The target is a TfoX N-terminal domain-containing protein from Chloroflexota: MPEMPKFTKSSAEVVERFRAALDRHAAPDLVLKPMFGYQCAWINGNMATGLFADEWWVRVSEPDRDALLALPGAHPFEPMPGRSMGRYVVLPPDVAAGTADLDAWLTKAFEFTRSMPPKVK

The starting binder is a nanobody: EVQLVESGGGLVQPGGSLRLSCAASGYTKKILSMGWYRQAPGKGREFVAAIRKDGKTIYADSVKGRFTISRDNSKNTVYLQMNSLRAEDTAVYYCAAAEKLSAKGRYWGQGTQVTVSS

Here is the predicted structure of the unmutated complex.
Amino acid sequence: MPEMPKFTKSSAEVVERFRAALDRHAAPDLVLKPMFGYQCAWINGNMATGLFADEWWVRVSEPDRDALLALPGAHPFEPMPGRSMGRYVVLPPDVAAGTADLDAWLTKAFEFTRSMPPKVK
Amino acid sequence: EVQLVESGGGLVQPGGSLRLSCAASGYTKKILSMGWYRQAPGKGREFVAAIRKDGKTIYADSVKGRFTISRDNSKNTVYLQMNSLRAEDTAVYYCAAAEKLSAKGRYWGQGTQVTVSS
């Protein structure tokens, strides 16, 4: 049986930055709802972006995933060691710390997530 | 408490235009965003456009270049100008508003029918 991942809290700084970014992208379908104690943004029941410890991941289309993974510092999101989650990519730290590049990737994540079939709950 | 009332729906031919209005009343000063959603028969509700309190707009890809969302702050009213209408735009259009990012403080109108048919 795989071990459960260690629960490490996100820093207050990254939480503040995450919430400020969601305010910049506010729309009636964008909902902040924590997942396993981490900040997570949802559209129509689908996860779009979130935190896992101090890492900031986004869910994007396959072409955008490929483009993002080509950047230094990006990597697949692996909440369980050795098990990546498909189209989920951890942003490079310098992108996550910025504003313009961060907002561009968040726009792509929200566009992709809005294109997905809605999920109940 | 916020109440939303849509108007401006109707029957229009392909290529035509309609302007939807959504009047917000009640305690509106905390609204962060308003938007339009639509639901075609047998389908789920889908995003059309949103406008934030700072004026920034967001559009679904299927309507970019054809639809324009705008707001008249003096009347607490949001508009959706729909041009170059197509049959696939046929749906009930719902206005929505949100006071915050959590699930609470969200409001929906009762909808207005838009039918695009020859």

The site centers on the target's A26–L30 loop, flanked by helical L22–H25 and strand residues V31 and L32, with R114 on a nearby helix. Binder Y37, A96 and A98 gather around target P28, Y37 also hydrogen-bonds to target D29, and binder F47 rests on target R114. Numbering is sequential along each chain, not by an antibody scheme. All structures here are modeled, and every verdict on binding is a prediction drawn from them, not a measurement.

Each step alters the baseline, the best binder so far. The first is R106I in CDR3, where the arginine hydrogen-bonds to the target backbone at P28 and L30 and lies against V31. The result is expected to be a much weaker binder. It has no reliable docked position, probably because isoleucine cannot supply those side-chain hydrogen bonds.

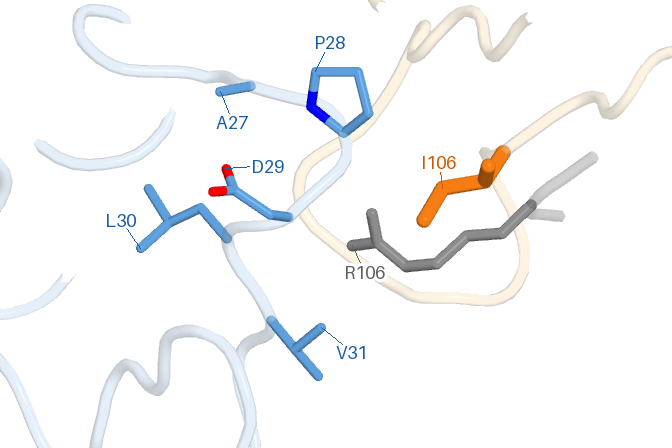
R106I beside target A27–V31, with the old side chain gray, the new one orange and target residues blue. Each close-up shows one of several predicted models, with close polar atoms joined by dashes; the text follows the consensus of the predictions, so the two can differ.

R106E reverses the charge of the same backbone-binding arginine. Again, a far weaker binder is expected, and no clear binding mode emerges. Glutamate cannot donate hydrogen bonds to backbone carbonyls, and target D29 may repel it.

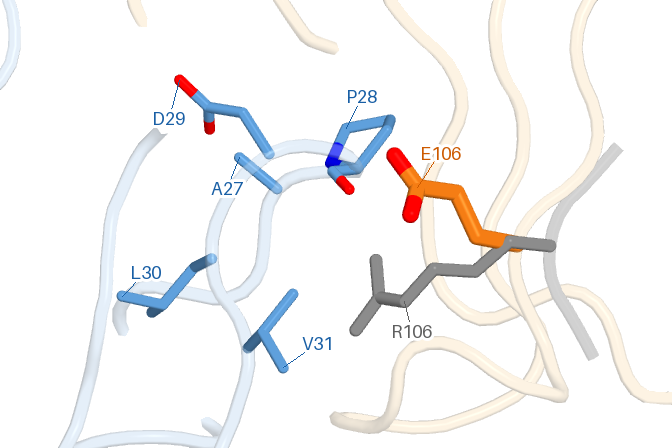
R106E with target P28, D29 and L30.

A50R replaces a CDR2 alanine that sits against target A27. This design is expected to bind much more weakly. The model cannot place it with confidence, which suggests that a space suited to a methyl group cannot take a long, charged side chain.

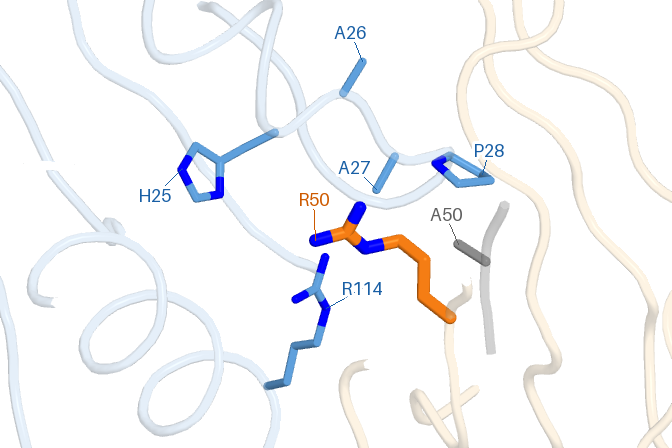
A50R with target H25–P28 and R114.

A98T changes a CDR3 alanine in contact with target P28. The prediction is a much weaker binder, with no dependable complex. Even threonine's modest branch may crowd the proline ring.

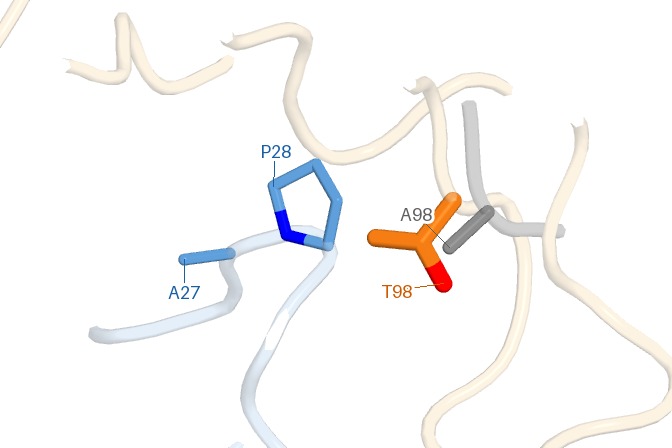
A98T with target A27 and P28.

A98Y puts an aromatic ring at that same contact with target P28. It too is expected to be a far weaker binder, and its placement is uncertain. Both results at this position point to a shortage of room.

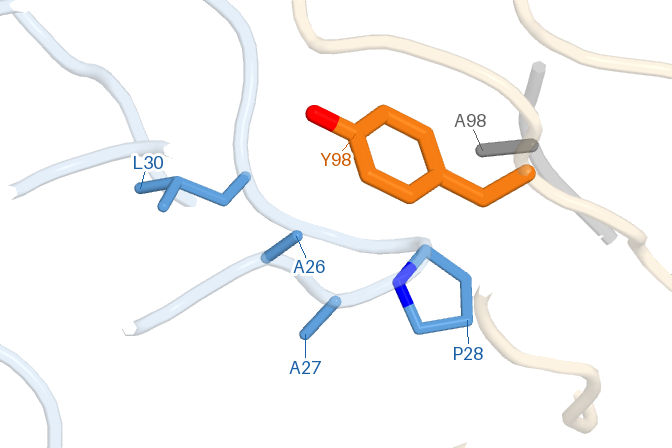
A98Y with target A26, A27, P28 and L30.

The next step combines S33M, R52Q, L101M and R106I. In the baseline, S33 touches target A27, R52 contacts target R24 and bonds to its backbone, and R106 holds the target loop's backbone. L101 lies against target L22, D23 and A26 and shares a backbone hydrogen bond with target L32. The combination is expected to be a much weaker binder and has no trustworthy pose. R106I alone could account for that, so the other changes cannot be judged.

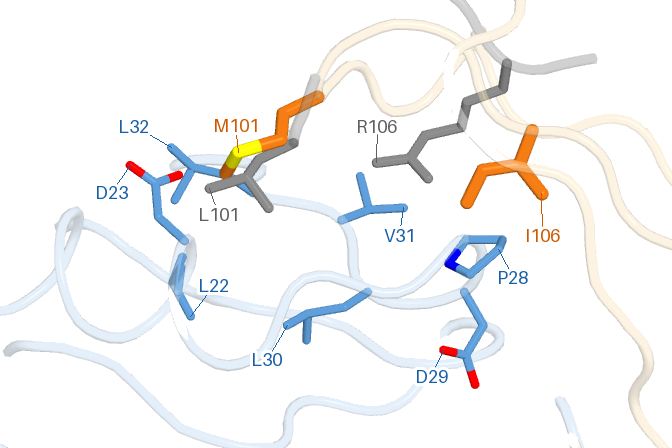
L101M and R106I with target L22, D23 and P28–L32.

L101V shortens the CDR3 leucine that meets target L22, D23 and A26. Predicted binding is about the same, and the baseline stays. Valine keeps the L22 contact, and its backbone bonds to target D23 instead of L32. Elsewhere, binder L32 and S33 pick up target A26 and binder A98 picks up A27, while S33 and A50 slip off A27 and R52 stops lying against R24. These gains and losses may cancel.

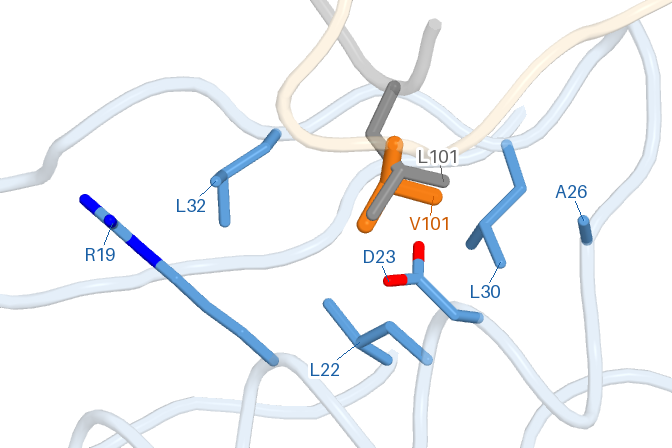
L101V with target L22, D23, A26 and L32.

L101D puts a carboxylate in place of that leucine, between the target's helix and strand. A much weaker binder is expected, without a credible docked structure. The charge is probably costly beside nonpolar target L22 and acidic D23.

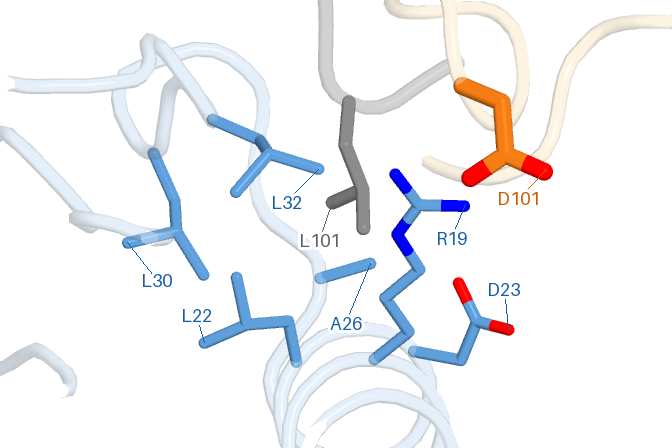
L101D overlaid on the earlier design's pose, with target L22, D23 and A26.

I58V trims a CDR2 residue that only grazes target H25, A26, A27 and R114. The variant is expected to bind about as well and is not adopted. Valine makes no lasting contact, so the missing methyl apparently contributes little.

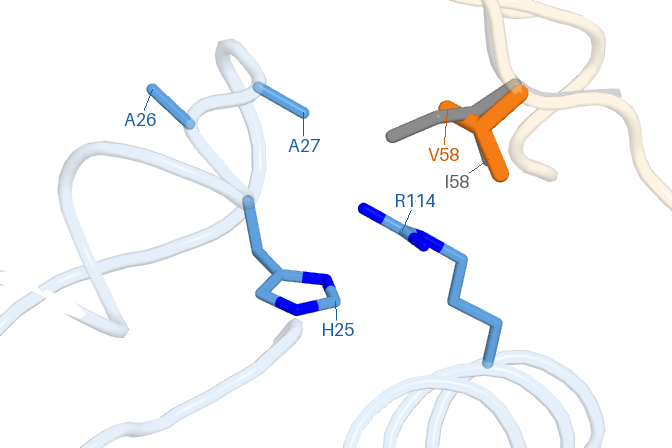
I58V with target H25–A27 and R114.

G35Y adds a large ring at a CDR1 glycine that just brushes target P28. This is expected to be a far weaker binder. No convincing complex forms, plausibly because tyrosine fills space that the target loop needs.

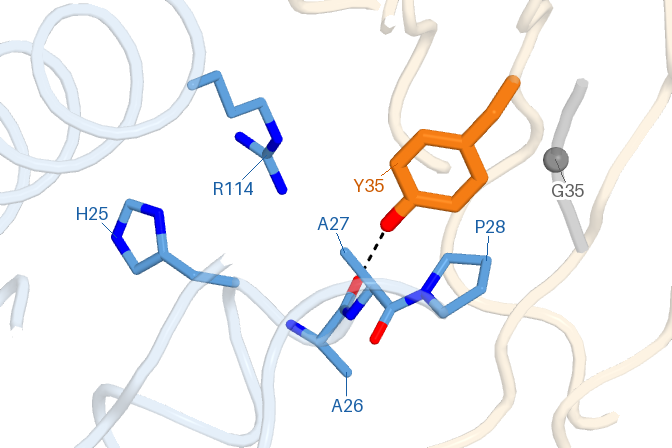
G35Y with target H25–P28 and R114.

K56R replaces a CDR2 lysine that has no consistent target contact. The design is expected to be a stronger binder and becomes the baseline. Arginine only skims target R24, so the contacts do not explain the gain.

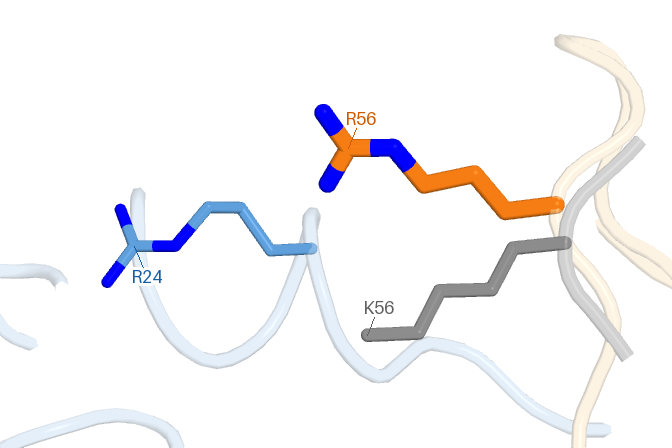
K56R with target R24.

K104P puts proline in CDR3, at a lysine with no steady partner on the target. The expectation is a much weaker binder, and the pose is unresolved. Proline restricts the backbone and may, in this sequence, disfavor the loop shape that presents binder L101 and R106.

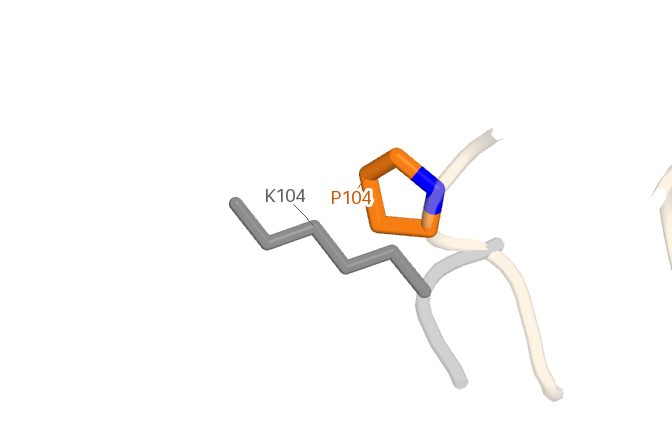
K104P overlaid on the earlier design's pose, with no target residue close enough to draw.

S33I enlarges a CDR1 serine that now touches target A26 and A27. Expected binding is essentially unchanged, so the baseline keeps serine. Isoleucine also reaches target P28. Binder F47 gains target A27, W108 gains target D29, and R56 forms a salt bridge with target D23. Binder R52 loses target A26, and binder D61 no longer sits near the like charge of target E111. The contacts look richer but do not explain the flat result.

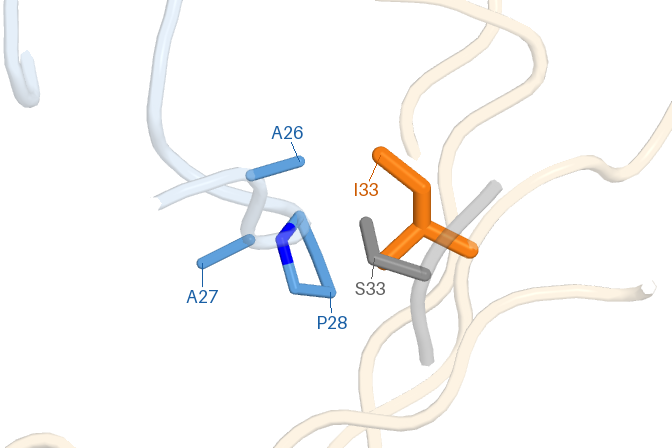
S33I with target A26–P28.

L101F enlarges the leucine, which in this baseline touches target L22 and bonds to the backbone of target L32. The variant is expected to be a weaker binder. Phenylalanine keeps that bond and spreads over target L22, D23, A26 and L30–L32, but binder R106 loses target V31. The ring may be too bulky to fit without disturbing its neighbors.

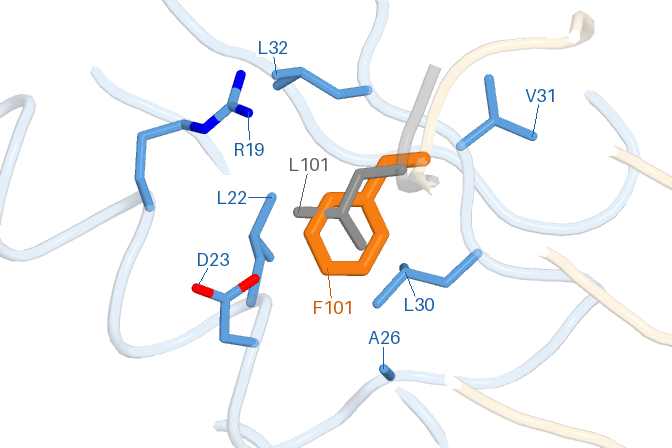
L101F with target L22, D23, A26 and L30–L32.

R52K changes a CDR2 arginine that bonds to the target backbone at D23 and R24 and leans on R24 and A26. A weaker binder is expected here too. Lysine keeps all the same partners, leaving the loss unexplained, though arginine's flat guanidinium group may offer better hydrogen-bond geometry.

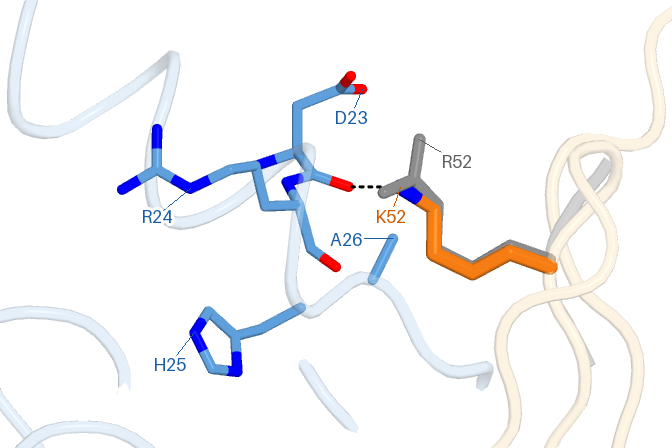
R52K with target D23–A26.

L101G removes the side chain that rests on target L22. The design is expected to bind far more weakly and cannot be placed reliably. Lost hydrophobic contact and a looser CDR3 are likely causes, consistent with valine being tolerated and aspartate not.

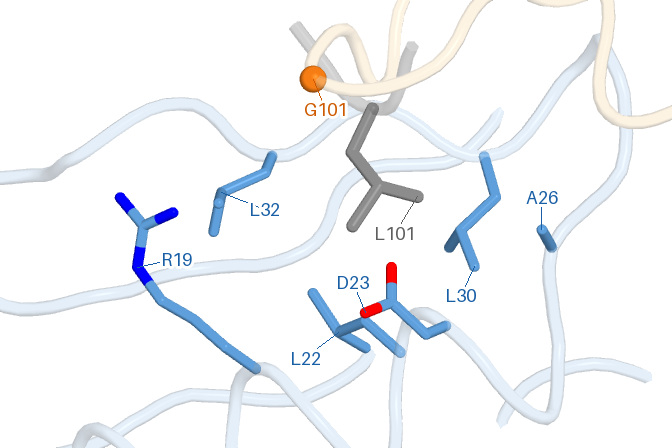
L101G overlaid on the earlier design's pose, with target L22, A26 and L32.

Another step makes L32D, S33I, I58N and E99D together. Beforehand, binder L32 touches target A26, S33 touches target A26 and A27, I58 rests on target H25, and E99 has no stable contact. The result is expected to be a stronger binder, and all four changes join K56R in the baseline. N58 still touches H25 and adds hydrogen bonds to the target backbone at H25 and A26. I33 covers target A26–P28, while D32 and D99 make no persistent contact. Binder F47 gains target A27, L101 gains target L30, and R56 forms a salt bridge with target D23. An amide suits exposed backbone, and S33I alone is neutral, so N58 is a plausible contributor, but no variant isolates it.

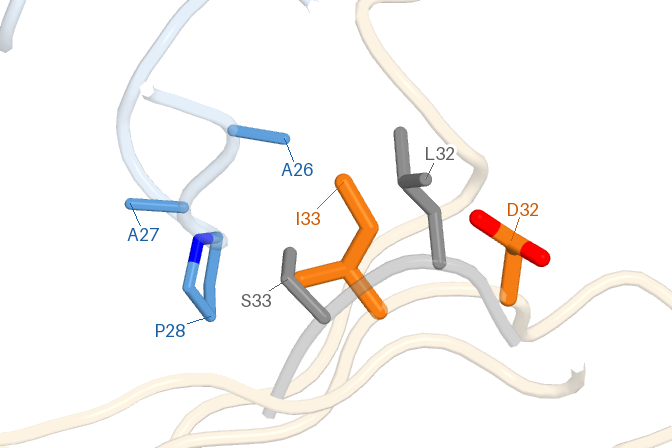
S33I and L32D with target A26–P28.

K104P is tried on this new baseline, where the lysine still lacks a steady target contact. This time the design is expected to be a stronger binder, and the change is kept. Proline has no regular target contact either, but binder L101 gains target A26 and gives up packing against target L32 while keeping their backbone bond. The contacts do not explain the reversal. The four preceding changes may favor a CDR3 shape that proline can stabilize.

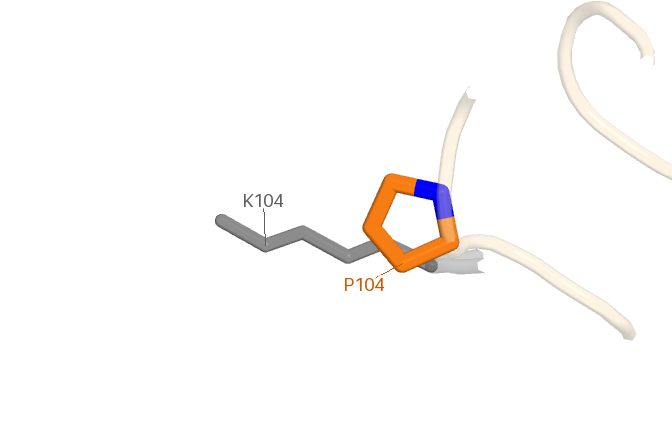
K104P, with no target residue close enough to draw.

The best design carries L32D, S33I, K56R, I58N, E99D and K104P, has a confidently modeled interface, and is expected to be a much stronger binder than the start: EVQLVESGGGLVQPGGSLRLSCAASGYTKKIDIMGWYRQAPGKGREFVAAIRKDGRTNYADSVKGRFTISRDNSKNTVYLQMNSLRAEDTAVYYCAAADKLSAPGRYWGQGTQVTVSS

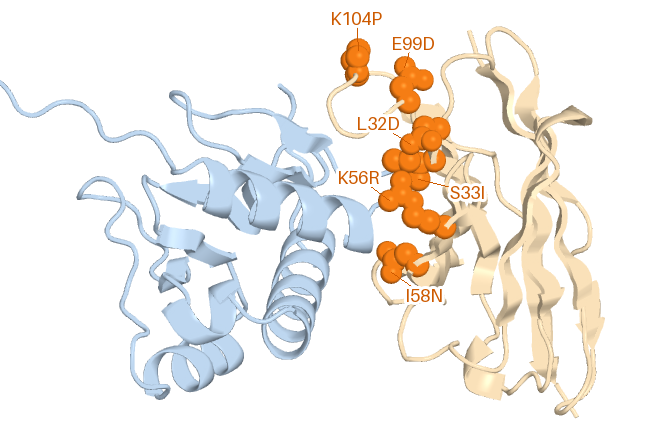
The final complex, with the target pale blue, the binder pale orange and side chains that differ from the start as orange spheres.

The predictions favor a binder that fits closely around target A27 and P28 and hydrogen-bonds to the backbone on either side. On the binder, that means small residues at G35, A50 and A98, arginine at 106 to reach the target loop's backbone, and a medium-sized aliphatic residue, leucine or valine, at 101 against target L22. Arginine is preferred over lysine at 56 and at 52, which forms a salt bridge with target D23 in the final model. Binder Y37, F47, A96 and W108 also carry the interface, though alternatives there are untested. I33 and N58 are favored as a set with D32 and D99, and P104 only with that set in place. The predictions argue against added bulk around the target loop, against replacing R106, and against an acidic, aromatic or absent side chain at 101.